# Fitting a minibinder to a nuclear transport factor 2 family protein

The site on this bacterial nuclear transport factor 2 family protein mixes greasy side chains with charged groups, amides and hydroxyls. The chemical problem is to cover the nonpolar patches without burying polar neighbors that then lack a partner.

Target sequence: MDIQQLQDEFAIRKLAEQYSDAANRVDAGLFRALWTADAEWIIGPPISRQFVGLDNIVTAFDHLLNSWDFFVQLSTSAHIQVTGATATANFYVNEIARSQPDGTNSNYNLARYTDELVKVDGAWLFRKRDYRVLYLDQTPLTGTAFHVR

Starting binder, 93 residues: RRRRRRPLTEEEEEMLEEMREEFEEAKEEAEEAIEEGDEEALEEVVEEAREALDEYFDSNSSNLVSYPFNFKTQLYLLTLEYEERKERRRRRR

All structures and outcomes here come from computer prediction, with nothing measured at the bench. Each round makes replacements in the running best and is judged against it. Replacements always name binder residues.

## The second helix and the N-terminal tail

Problem: Do L8K, D54G and F57M improve predicted binding, or are they a liability?

Solution: They are a large predicted liability. In the starting binder, D54 forms a salt bridge with target R49, F57 rests against target R49 and F51, and L8 has no lasting contact. The variant cannot be placed reliably. Losing a charge pair and an aromatic ring together is a plausible cause.

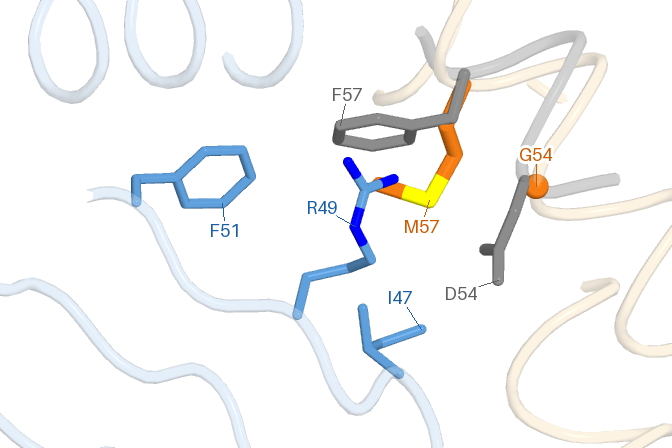
F57M and D54G, overlaid on the earlier pose near target I47, R49 and F51, with old side chains gray, new ones orange and target residues blue. Dashes in these pictures mark polar contacts in a single prediction; the text counts only contacts that most of the models share.

Problem: Do R4P and E29Q make a better or a worse binder?

Solution: A better one, by prediction, and both carry forward. Binder R4 lies against target H147, which the proline only grazes. Position 29, in the first helix, stays clear of the target. Contacts do not explain the gain, though proline may stiffen the tail.

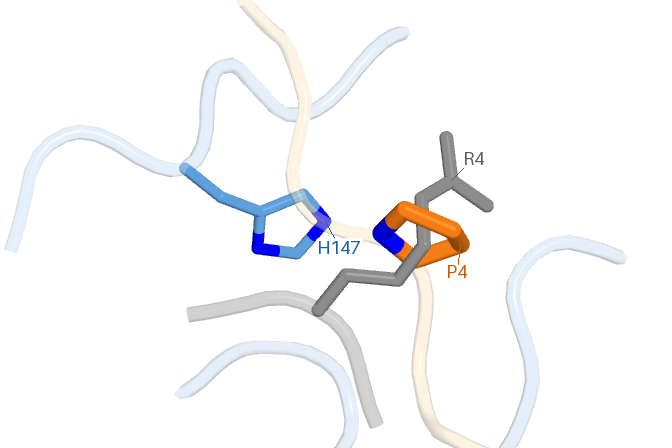
R4P near target H147, with the old binder overlaid on the new pose.

## The third helix and its neighbors

Problem: Are F69Y and N70Y likely to make the binder stickier?

Solution: No, predicted binding is about unchanged, and the running best stands. Binder Y69 keeps the phenylalanine's contacts with target I47, L64 and W68 and adds N107. Binder Y70 keeps target N105 and adds Q138. These third-helix positions seem to have room for tyrosine without profiting from it.

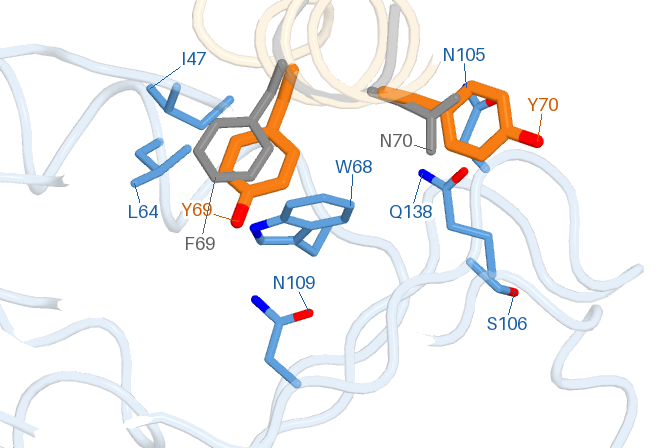
F69Y and N70Y among target I47, L64, W68, N105 and Q138.

Problem: What is the call on D54E, F57Q and V65I: keep, cut or indifferent?

Solution: Cut; predicted binding worsens sharply. The replacements disturb the binder's D54 salt bridge, its F57 ring and V65, which sits against target H63 and L64. No trustworthy pose emerges. Glutamate preserves the charge, so either its extra length matters or the damage lies elsewhere.

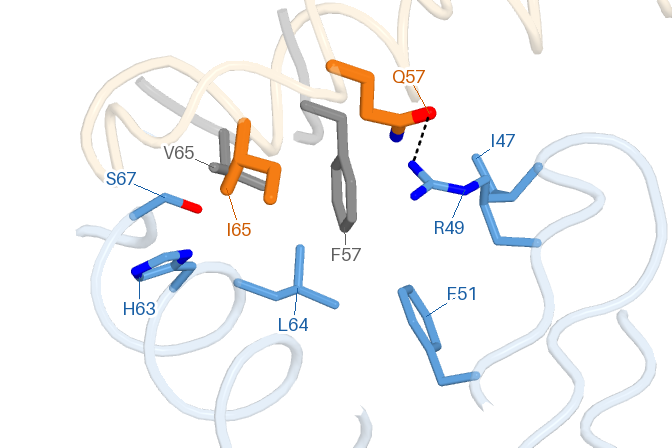
V65I and F57Q near target R49, F51, H63 and L64.

Problem: How does predicted binding shift, if at all, with R5G and D58L?

Solution: It shifts downward. Binder R5 hydrogen-bonds to the backbone of target S67 and leans on D69, whereas glycine only brushes target W68 and D69. Leucine cannot replace the second-helix salt bridge from binder D58 to target R49. Binder F69 also leaves target L64. Either lost polar link could matter.

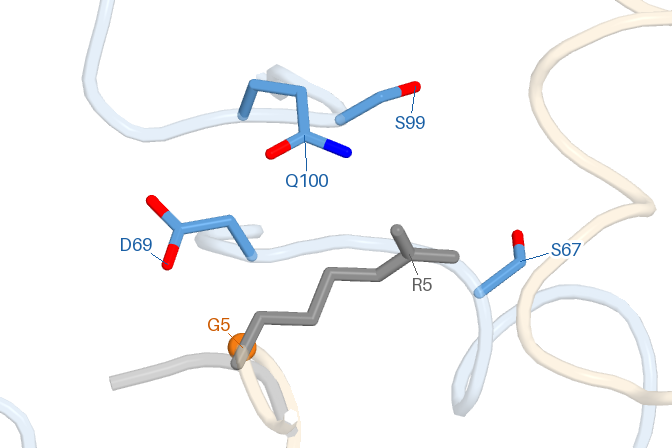
R5G near target S67, D69, S99 and Q100.

Problem: Do F57S, Y67F and Y76V help or hinder?

Solution: They greatly hinder predicted binding, leaving no dependable pose. Besides removing the binder's F57 ring, they take away the Y67 hydroxyl, which can bond to target Q100, and the Y76 ring covering target P45 and P46. Aromatic faces stack well on proline, so valine is probably a poor substitute, though it is not tested alone.

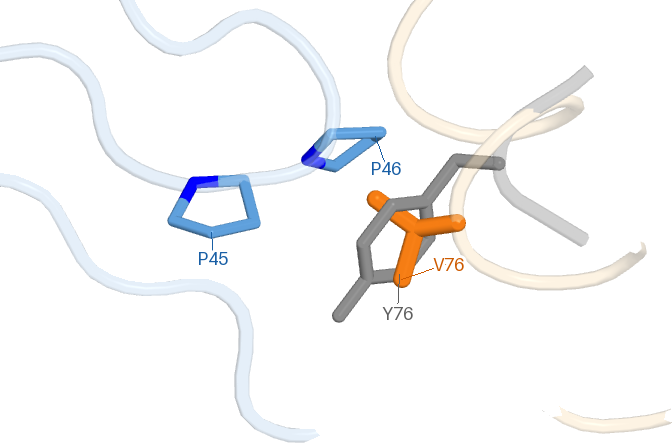
Y76V near target P45 and P46, with the variant overlaid on the earlier pose.

Problem: Is the binder better or worse with D58Y and Y67L?

Solution: Far worse, by prediction, with its placement uncertain. Tyrosine at 58 offers target R49 no negative charge. Leucine at 67 replaces a ring that lies on target S99 and N105 and hydrogen-bonds to Q100, so it may suit that polar loop badly.

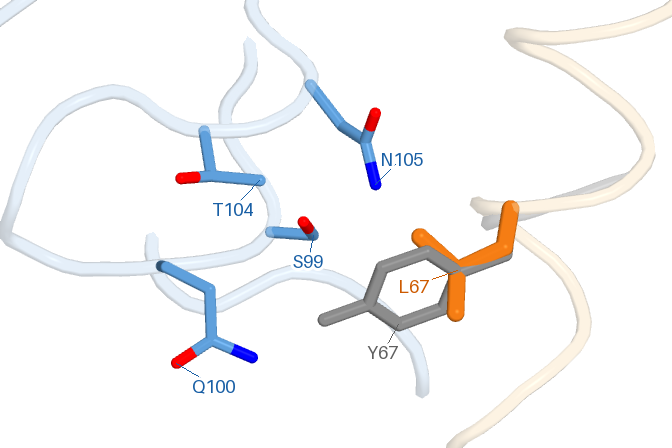
Y67L near target S99, Q100, T104 and N105.

Problem: Are D54W and Y67N likely to add stickiness?

Solution: No, the binder is predicted to be much less sticky and finds no convincing pose. Tryptophan ends the binder's D54 salt bridge with target R49. Asparagine is polar but perhaps too short to cover target S99 and N105 as tyrosine does. The two effects cannot be separated.

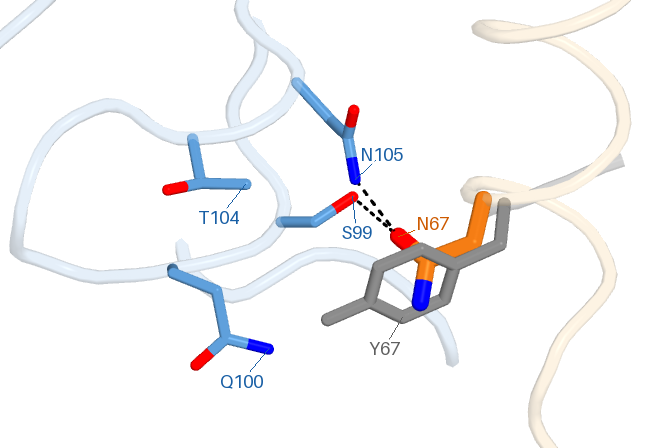
Y67N beside target S99, Q100, T104 and N105.

Problem: Keep, cut or indifferent on S62D, Y67F and F69L?

Solution: Indifferent; predicted binding is flat, so none is adopted. In the third helix, binder D62 adds a hydrogen bond to target H63, which serine merely touches, and reaches target N66. Binder F67 retains only target N105, binder L69 retains only target I47, and binder V65 leaves target L64. Gains may offset losses, and the bond to target Q100 appears dispensable here.

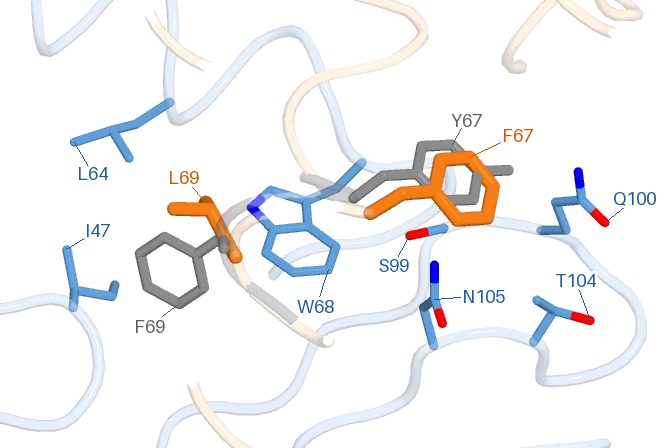
Y67F and F69L among target I47, L64, W68, Q100 and N105.

## The tail and the charged end of the second helix

Problem: Does modelled binding shift with R1D and R5H?

Solution: It barely shifts, and the running best stands. Position 1 makes no lasting contact. Binder H5 stays against target D69 but loses arginine's bond to the target S67 backbone. Binder S66 also leaves target S67 and, along with binder N70, bonds to target N105, perhaps compensating. Position 5 evidently need not be arginine.

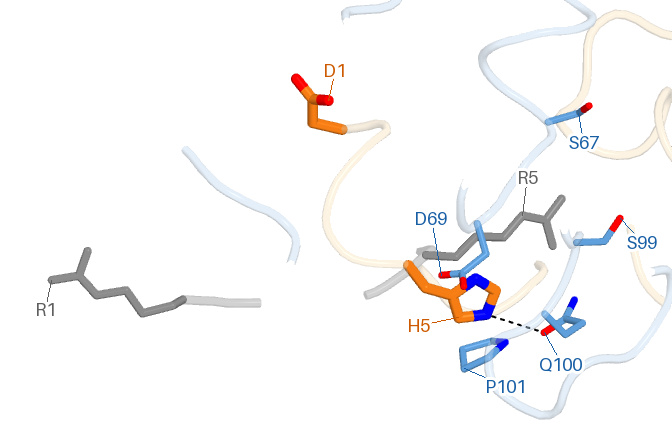
R5H and R1D, with target S67, D69, S99, Q100 and P101.

Problem: Are R50L and D58Q an improvement or a liability?

Solution: A predicted liability, with no reliable pose. Binder R50 has no steady partner on the target, while binder D58 pairs with target R49. Glutamine is polar but neutral. All three variants at 58 drop the charge and lose ground, which suggests the salt bridge matters.

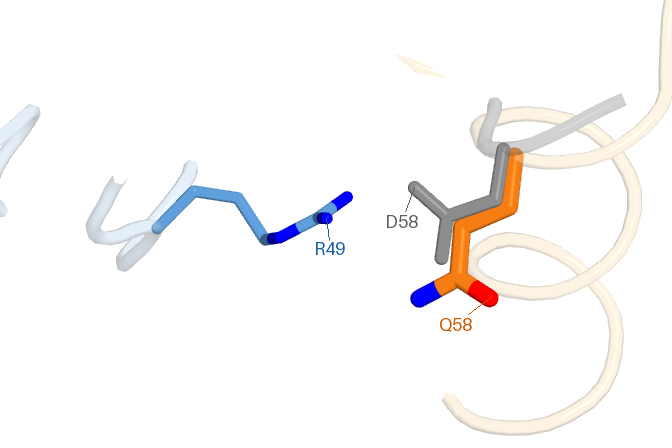
D58Q beside target R49.

## Along the two contacting helices

Problem: Do F69L and L77K give a better or a worse binder?

Solution: A better one, by prediction, and both join the running best. Binder L77 only skims target L136 and Q138, whereas lysine hydrogen-bonds to Q138. Binder L69 keeps target I47 but gives up L64 and W68.

The interface also rearranges. Binder F57 leaves target R49 for H63, and the backbones of binder F57 and N60 both bond to that histidine. Binder V65 leaves target L64. The lysine's bond is an appealing explanation, but neither replacement is isolated.

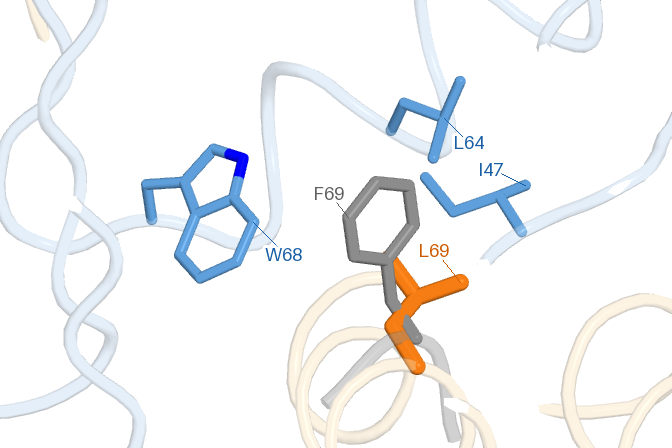
F69L near target I47, L64 and W68.

Problem: Should R3V and F57Q make the binder stickier?

Solution: No, it is predicted to be less sticky. Valine loses the hydrogen bond from binder R3 to target N66 and just grazes target H147. Binder Q57 preserves the backbone bond to target H63 but loses the ring's packing on target H63 and L64. That bond may need nonpolar support.

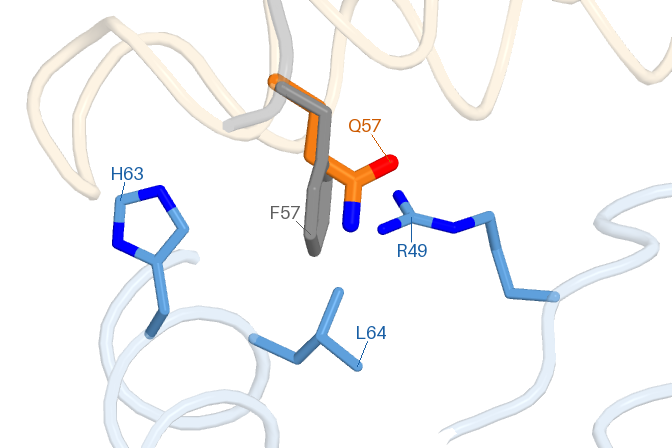
F57Q near target R49, H63 and L64.

Problem: What is the call on F57W, N63H and N70L?

Solution: Cut; predicted binding worsens. Binder W57 lies on target F51 and L64, and binder positions 57, 60 and 62 all lose hydrogen bonds to target H63. The larger ring may dislodge that network. The binder's new histidine hardly reaches target N66, while its L70 touches target N105 as asparagine does.

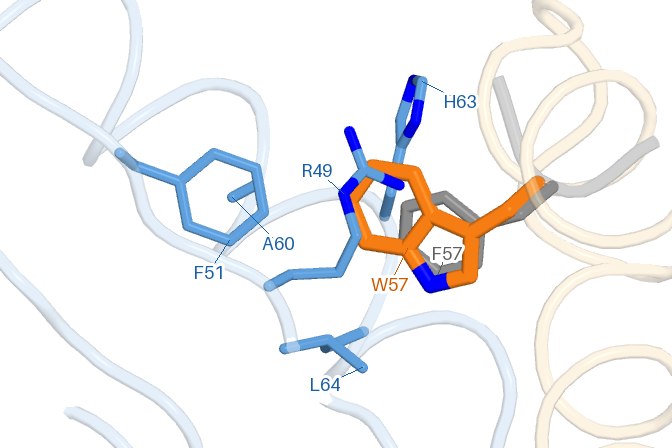
F57W among target R49, F51, H63 and L64.

Problem: Which way, if any, does predicted binding move with S62D and Y67F?

Solution: Downward. Binder S62 now bonds to both the backbone and side chain of target H63, and aspartate keeps only the side-chain bond. Binder F67 still touches target N105, but binder D54 slips off target R49. The pair is neutral earlier when introduced with F69L, so its effect seems to depend on context.

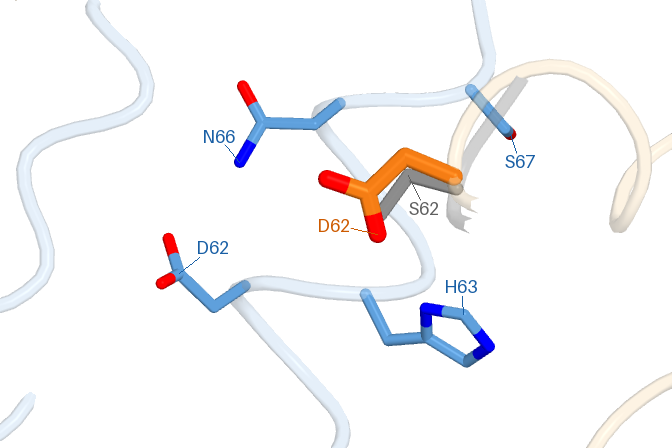
S62D near target D62, H63, N66 and S67.

## The third helix and the target's polar loops

Problem: Does S66Q improve predicted binding, or is it a liability?

Solution: It improves predicted binding and is carried forward. Binder S66 touches target W68 and bonds to N105. Glutamine bonds to target S67 instead and fits against target S67, W68, S99 and N105, while binder N70 leaves N105. This lone replacement earns the credit, probably because a longer polar side chain fills the space while still hydrogen-bonding.

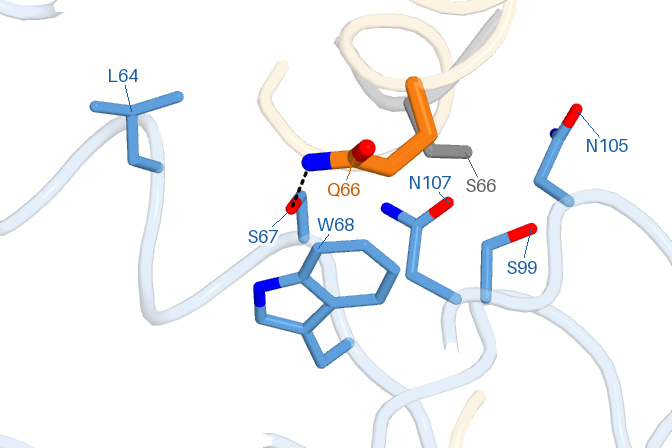
S66Q among target S67, W68, S99 and N105.

Problem: Is the binder better or worse with R1G, S62D and P68I?

Solution: Better, by prediction, and all three are kept. Glycine removes a likely repulsion between binder R1 and target R149. Binder D62 again trades serine's two bonds to target H63 for one, and packs against it. Binder 68 makes no steady contact, but removing proline may regularize the helix. Binder N70 gains a bond to target Q138, while binder R5 loses its bond to target S67. Given its mixed history, S62D cannot claim the gain.

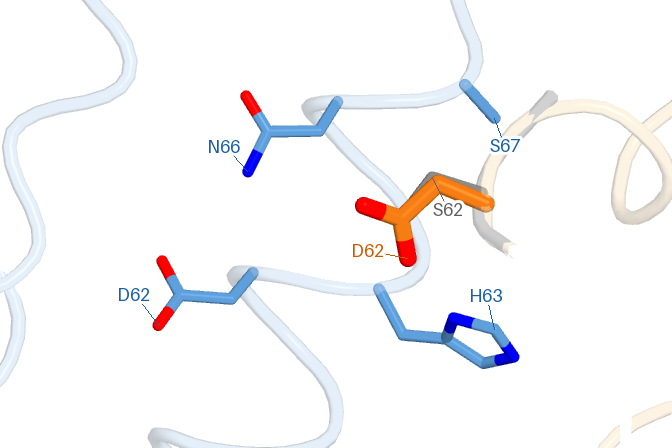
S62D beside target D62, H63, N66 and S67.

Problem: Are E22I and T73I likely to make the binder stickier?

Solution: No, it is predicted to be far less sticky. Binder I73 extends threonine's contact with target P46 to L136 and Q138, while position 22, in the first helix, stays off the interface. Binder Y67 loses target T104 and N105, although binder R3 gains polar contacts. Isoleucine may crowd the helix away from that loop, but the contacts do not clearly explain so large a drop.

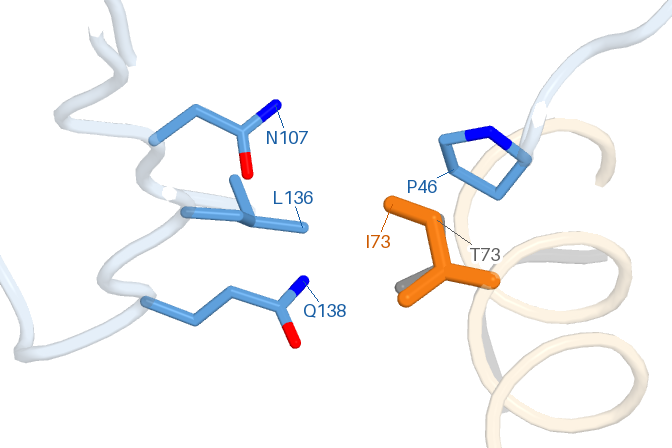
T73I near target P46, L136 and Q138.

## What this target wants

The best design comes from round 17 and is predicted to bind far better than the start, with a confidently modelled interface. It carries R1G, R4P, E29Q, S62D, S66Q, P68I, F69L and L77K.

Final binder: GRRPRRPLTEEEEEMLEEMREEFEEAKEQAEEAIEEGDEEALEEVVEEAREALDEYFDSNSDNLVQYILNFKTQLYKLTLEYEERKERRRRRR

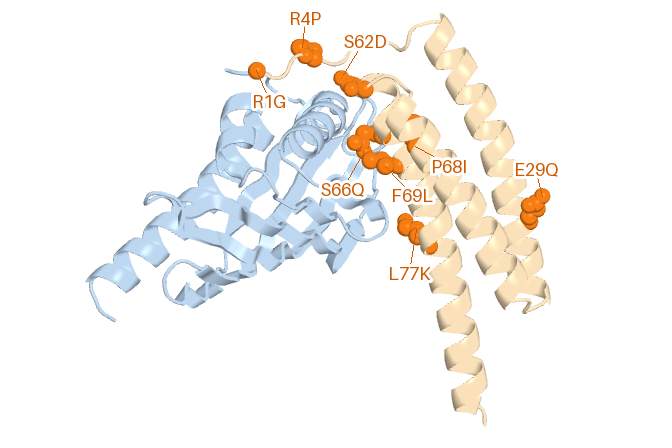
The final complex, with the target pale blue, the binder pale orange and side chains that differ from the start as orange spheres.

The predictions favor aspartates at binder 54 and 58 facing target R49, phenylalanine at 57 against target H63 and L64, and hydrogen bonds to that histidine from binder 57, 60 and 62. Every variant altering 54, 57 or 58 fares worse, though always alongside other replacements.

In the third helix, the clearest preference is glutamine at 66, bridging target S67, W68, S99 and N105. The favored design also has tyrosine at 67 on target T104 and N105, leucine at 69 and lysine at 72 on target I47, and threonine at 73 and tyrosine at 76 over the target's prolines. Polar side chains at 70 and 77 bond to target Q138.

The predictions argue against removing the acids, shrinking or enlarging the ring at 57, or abandoning an aromatic at 67, and more tentatively against isoleucine at 73 and positive charge near target R149. Extra contact alone is no guarantee of better predicted binding.